The surface we are looking at lies on a bacterial hypoxanthine phosphoribosyltransferase, where a loop runs into an exposed strand with a helix alongside. The strand offers backbone hydrogen bonds, leucine and phenylalanine side chains make a greasy patch beside it, and several arginines add positive charge. Our binder, an 86-residue minibinder, covered this surface.

The target sequence was: MDKKETIKYFSRMENLEMVITKEEIQTKISDIATVINSDYADKDPIFIGVLNGSFMFMADLLRKIKLNCEVDFIKISSYADATRTSGTVRLIKDISADINGRHVIIVEDIVDTGLTVRFLKRRMQDSGTLSVEFISLLFKETDASVGVKIKYVGFNIPNKYVVGYGLDYAQKLRSLESIYTMRELPPE

The starting binder was: DEGSILNYDPDRNTVDAGFNDGDPDDVLYARPDEDGEDINALVVYSDGGTLYYFLDLYNLDREERLARVRALERIIRAERRAHRAQ

Predicted complex (target, then binder):
Amino acid sequence: MDKKETIKYFSRMENLEMVITKEEIQTKISDIATVINSDYADKDPIFIGVLNGSFMFMADLLRKIKLNCEVDFIKISSYADATRTSGTVRLIKDISADINGRHVIIVEDIVDTGLTVRFLKRRMQDSGTLSVEFISLLFKETDASVGVKIKYVGFNIPNKYVVGYGLDYAQKLRSLESIYTMRELPPE
Amino acid sequence: DEGSILNYDPDRNTVDAGFNDGDPDDVLYARPDEDGEDINALVVYSDGGTLYYFLDLYNLDREERLARVRALERIIRAERRAHRAQ
């Protein structure tokens, strides 16, 4: 089965099991936004979404923010499982904003290893920020995530492959409104 | 098969910044992510700003650190070849 056929096979709705409903997601986003509106009152934060996966979460979150804020995006990649042992993160597209003296809020879709958290925190701190905090919609509980501290966490999930609501399989399934796990995992 | 682009010394755990692969207009810089004698992470970037990498070396022995540095060098060489082919 070639790559296109493999992707099509595992992307089928029959292979998906819903684990977080769209209603649960929106309720959680409202709760998080309420806390952020209080915590960052008069701080004029800048929200930095981590592309691509955070885009849907970022959009829904921002509609509930009542602060004077700025928005920017950063794109990074971590390499495949072999590069997980390499510990490499590459900056693909940096932010455009000057964050010196700013309160920065980084918006992630999912945290599973802490590698991107360490990279982004150091990158932002090196620019002279007043504070750097993370929001992650999902936190995957793994051996690699032990000790990783995220100020605002939506849902803690077990170590499962998840798609939907910005999360992808081979660039597919990002537009699903809910979060699903795969019944059958693709080969690596 | 290709030469080193980071002069990483695994015995001293040091890196020599400003190395390049023979293109004087695309100089690579490497620095420890943190101040101090031990390198726990490297930041590697190009003068033009098109390359920016972070390499985690925390809690690794000598051979593991060297293997990670070599893997990063392969990644950088591949990215430069793809960029030049455009």

Every structure and binding outcome here came from computation, and none was measured. Each candidate was made from the best design so far and compared with it.

We began with binder mutation F54T, and the predicted interaction between the target and this variant suffered. F54 sat in the binder strand that paired with the target, making a backbone hydrogen bond to target V89 and resting its ring on target L115 and F119. With threonine, the complex could not be modelled with confidence. A small, polar side chain presumably could not cover that hydrophobic patch.

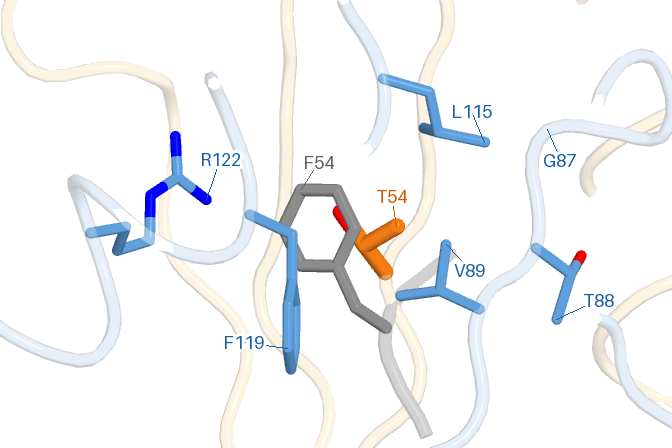
Binder mutation F54T, with the old side chain in gray, the new one in orange, and target residues including V89, L115 and F119 in blue. Only one of the repeated predictions is pictured each time, with dashes for its possible hydrogen bonds; the text follows the consensus of the predictions, so the two can differ.

R68S probably impaired binding, according to the prediction. From the binder's first helix, R68 had lain against target loop residues S86 and G87, whereas the serine variant had no reliable placement on the target. Serine may simply have been too short to reach the loop.

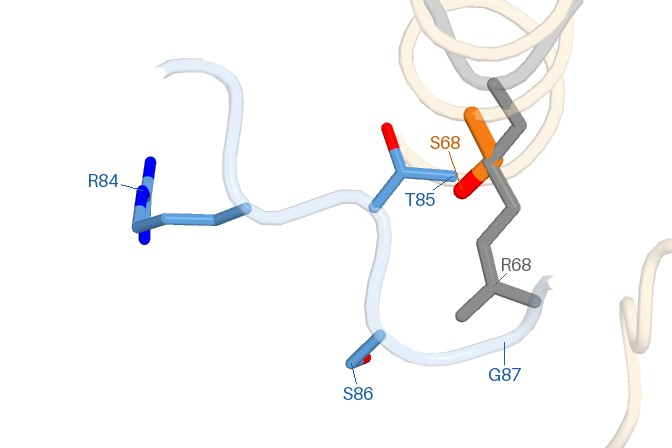
Binder mutation R68S beside target R84, T85, S86 and G87.

For the Y53E variant, the computed binding affinity declined. Y53, in the binder's pairing strand, had leaned on target R90 and hydrogen-bonded to it. You might expect glutamate to suit an arginine, but no convincing bound arrangement emerged, which suggests that the broad ring offered something a charge could not replace.

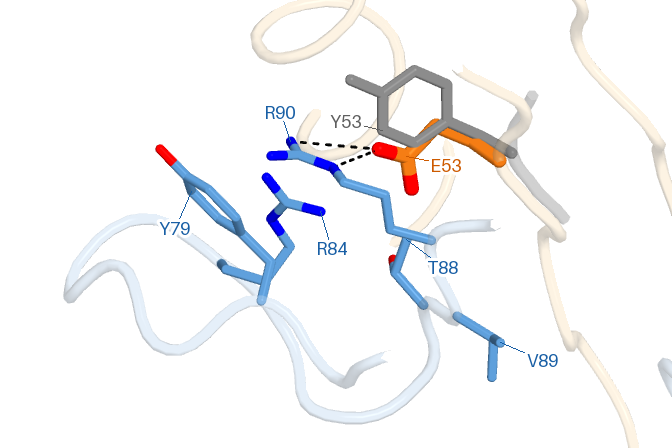
Binder mutation Y53E with target residues including Y79, T88 and R90.

The thing to know about R68M is that it weakened the modelled interaction with the target. Methionine kept much of arginine's length and flexibility, yet the contact with target S86 and G87 gave way to an uncertain complex. Reach alone was apparently not enough.

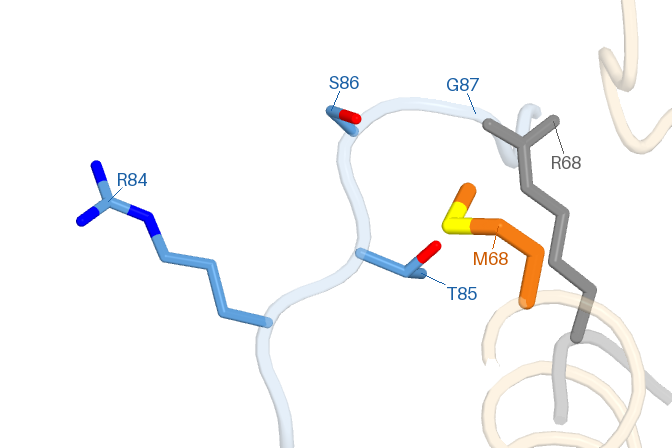
Binder mutation R68M near the target stretch from R84 to G87.

As a result of L55N, predicted affinity toward the target was lost. Binder L55 had nestled against target G87 and T88 from the pairing strand, and with asparagine the binder's position became doubtful. Asparagine is similar in size but polar and less at home in strands, so either the packing or the strand itself may have suffered.

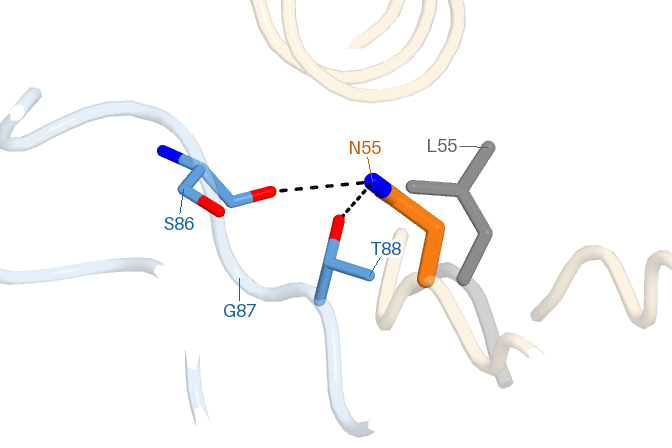
Binder mutation L55N opposite target S86, G87 and T88.

The interaction between the target and the R68L variant was predicted to suffer. Leucine put a branched hydrocarbon where arginine had met target S86 and G87, and it yielded no trustworthy complex. Taken with serine and methionine, this pointed to a need for arginine's flat, charged tip, though the contacts did not show why.

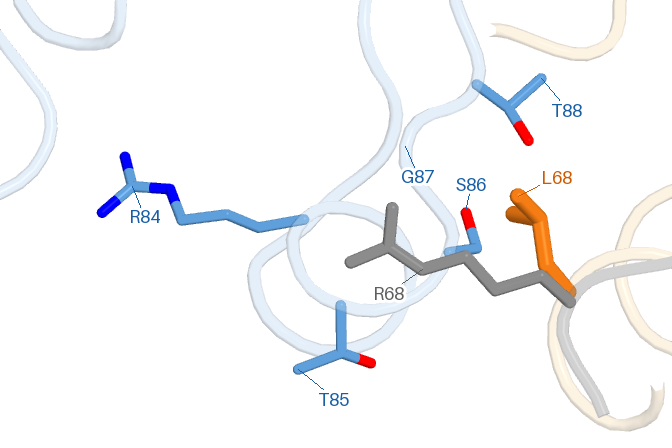
Binder mutation R68L, with the variant overlaid on the earlier design's pose, beside target R84 through T88.

R31L probably impaired binding as modelled. R31, in the binder's third strand, had formed a salt bridge with target D126. Leucine cannot pair with a carboxylate, and losing that link may explain why this variant could not be placed reliably. The starting design remained the best design so far.

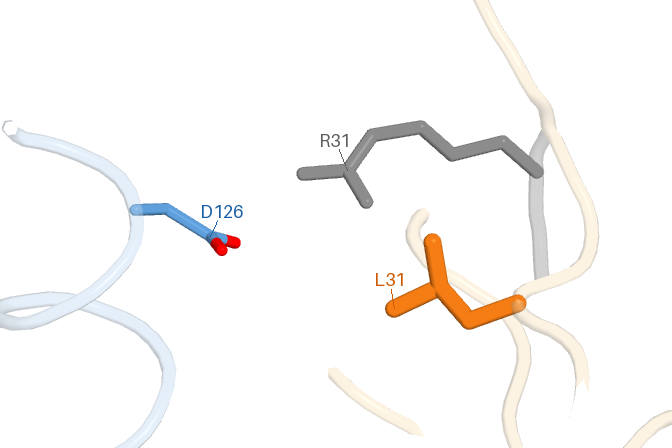
Binder mutation R31L, with the variant superimposed on the earlier design's pose, near target D126.

For the D38S variant, the predicted binding affinity improved greatly. D38, in the binder's fourth strand, had made no consistent contact with the target, and serine only grazed target R122. The larger changes were elsewhere: binder D35 gained a salt bridge with target R122, and binder Y58 settled against target R118. A small, neutral residue in this acidic stretch of the binder may have let it sit better against the target helix. D38S was carried forward.

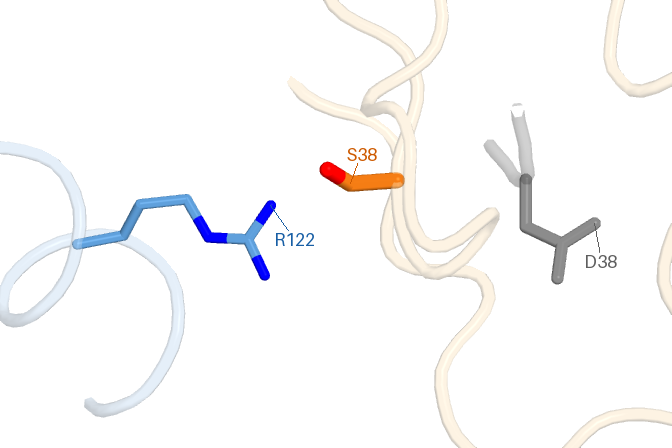
Binder mutation D38S, with the old binder overlaid on the new pose, near target R122.

The thing to know about Y52F is that it left the computed interaction about where it was. In the pairing strand, either residue made the backbone hydrogen bond to target L91 and pressed against target L91 and F119. The hydroxyl therefore seemed dispensable, but with no clear gain, tyrosine stayed.

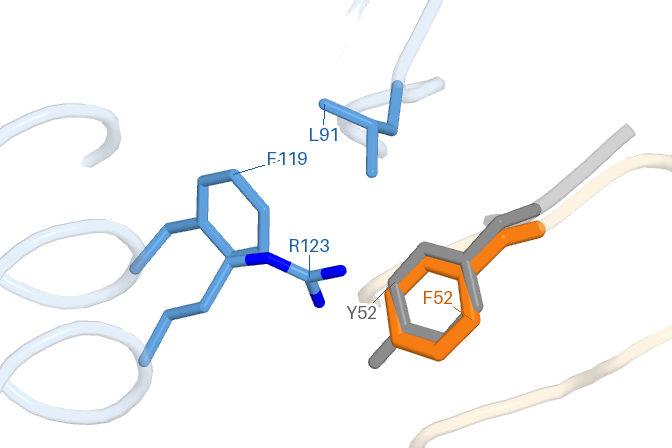
Binder mutation Y52F with target L91, F119 and R123.

As a result of E37Q, predicted affinity was neither appreciably gained nor lost. E37, in a binder loop, had only brushed target R122, and glutamine made no lasting contact. That negative charge apparently contributed little, and the mutation was not kept.

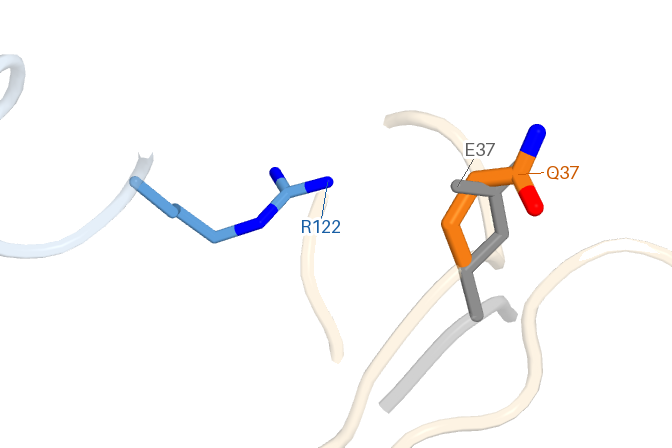
Binder mutation E37Q near target R122.

The modelled interaction between the target and the E37R variant suffered. Arginine also gave up the light touch on target R122, but this time the salt bridge from binder D35 to that residue disappeared too. Since neutral glutamine had been tolerated, the likely trouble was the added positive charge, which could repel target R122 or compete for binder D35.

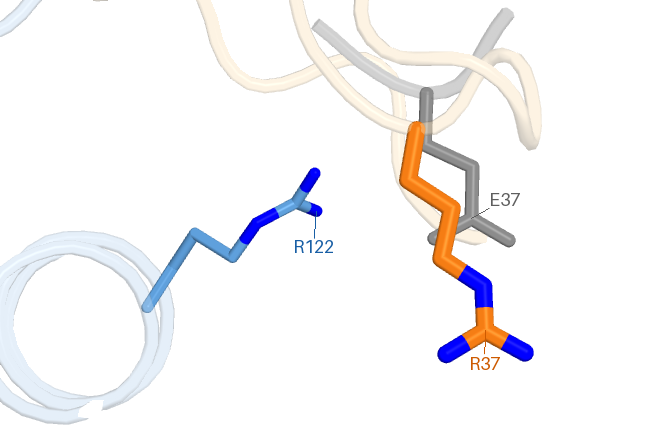
Binder mutation E37R alongside target R122.

S38E probably impaired binding, and by a large predicted margin. Serine's slight contact with target R122 went, and glutamate found no stable partner. Binder F54 picked up a contact with target R118, but both gains that had come with serine, through binder D35 and Y58, were lost. Returning an acid to this position seemed to undo the fit.

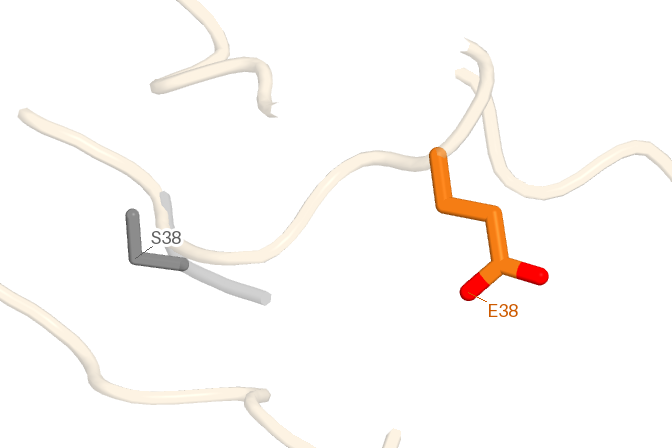
Binder mutation S38E, with the old binder overlaid on the new pose and no target residue near enough to draw.

For the D33S variant, the computed binding affinity improved. Binder loop residue D33 had lain against target R122 and formed a salt bridge with it, while serine scarcely reached it. Elsewhere, binder E79 gained a contact with target Y79. The contacts do not readily explain a gain from giving up a salt bridge, although binder D35 already paired with that arginine and may have made another acid unnecessary. D33S joined D38S in the best design so far.

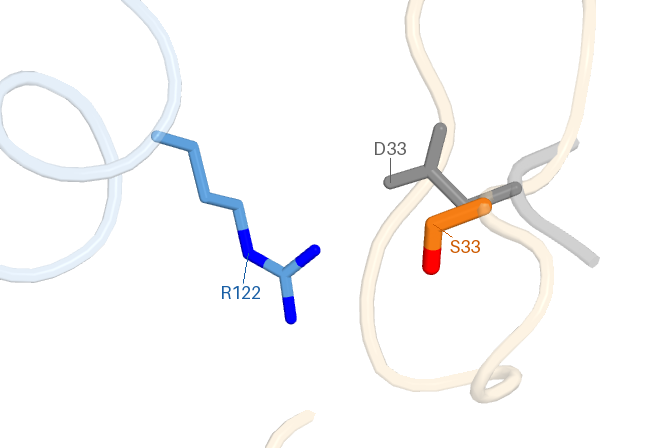
Binder mutation D33S next to target R122.

The thing to know about L51E is that it strengthened the predicted interaction with the target. L51, in the pairing strand, had rested against target R90, and glutamate turned that contact into a salt bridge. Unlike Y53E, this offered the arginine a negative charge while leaving the binder's tyrosine in place, which may account for the difference. L51E was carried forward as well.

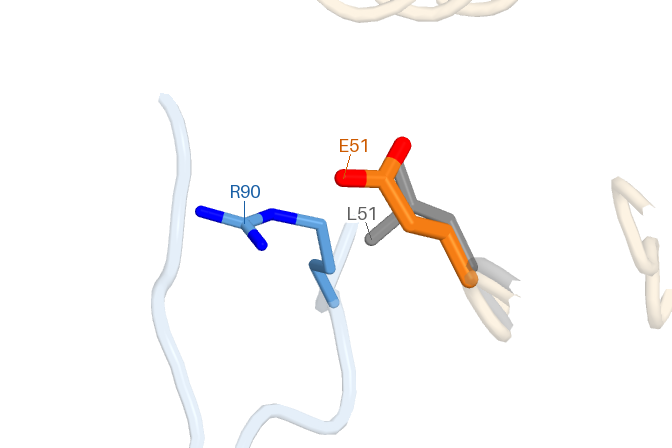
Binder mutation L51E with target R90.

As a result of S38E, now made on the D33S+D38S+L51E design, computed affinity was lost. Where serine had merely skimmed target R122, glutamate this time lay against it and formed a salt bridge. Those contacts look attractive and do not explain the decline. Still, serine had outperformed an acid here in every comparison, so the charge or the extra bulk may have carried a cost that the bridge could not repay.

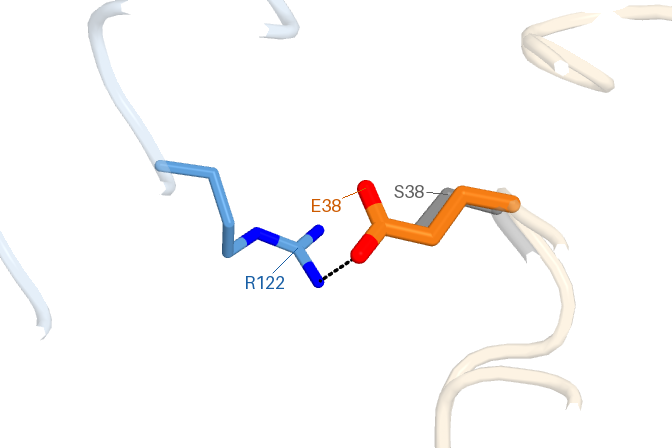
Binder mutation S38E beside target R122.

The predicted interaction between the target and the F54W variant was essentially unaffected. Tryptophan kept the backbone hydrogen bond to target V89 and the packing with target V89 and F119, while trading target L115 and R122 for R118. Set beside threonine, this suggested that a large aromatic face mattered more than its exact shape. Phenylalanine was retained.

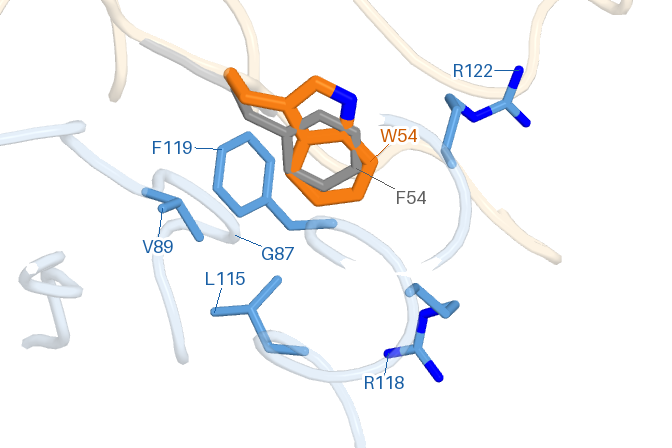
Binder mutation F54W among target residues including V89, L115, R118 and F119.

G3D probably made no real difference to binding, going by the prediction. In this loop near the binder's amino terminus, neither glycine nor aspartate held a contact with the target, so the new charge presumably had little to act on. The mutation was not adopted.

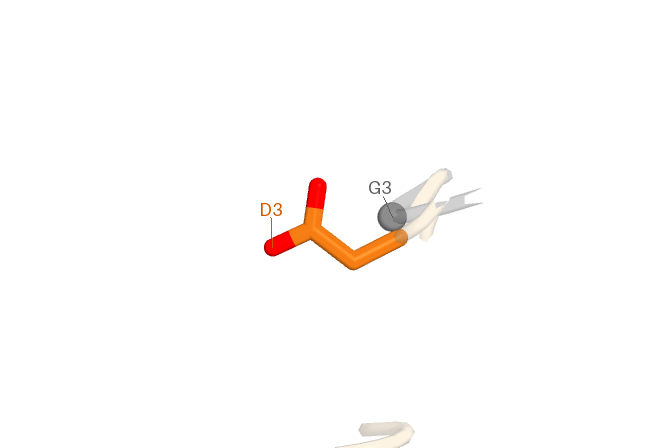
Binder mutation G3D, with no target residue close enough to be shown.

The best design overall was D33S+D38S+L51E. It was predicted to bind far better than the start, and its interface was modelled with confidence.

Its sequence was: DEGSILNYDPDRNTVDAGFNDGDPDDVLYARPSEDGESINALVVYSDGGTEYYFLDLYNLDREERLARVRALERIIRAERRAHRAQ

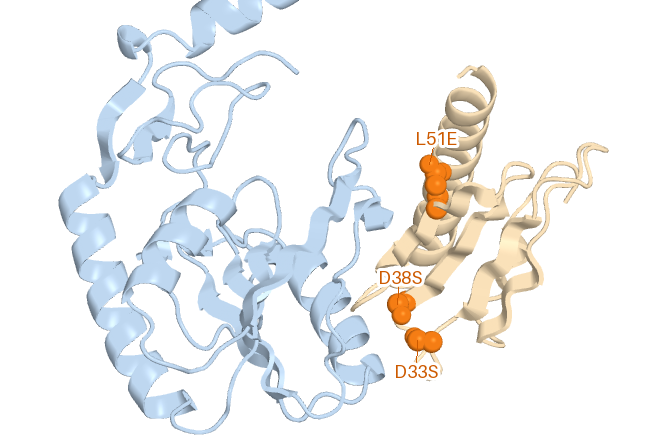
The whole final complex, with the target in pale blue, the binder in pale orange, and the side chains changed by D33S+D38S+L51E as orange spheres.

So what did this target want from a binder? The predictions favored a paired strand, with the backbone of binder positions 52, 54 and 56 hydrogen-bonded to target L91, V89 and G87. Along that strand they favored a large aromatic at 54 over the hydrophobic patch, tyrosine at 53 against target R90, and leucine at 55, while tyrosine and phenylalanine served about equally at 52. Beyond it, they favored keeping the binder's arginines at 68, against the target loop, and at 31.

Around the target's arginines, the placement of charge mattered. In the best model, binder E51 and E79 paired with target R90, binder D56 with target R118, and binder D35 with target R122, yet small, neutral serine was preferred at binder positions 33 and 38. The predictions argued against acids at binder positions 33, 38 and 53, a positive charge at 37, and small polar replacements at 54 or 55. An extra salt bridge in a model did not always mean stronger predicted binding.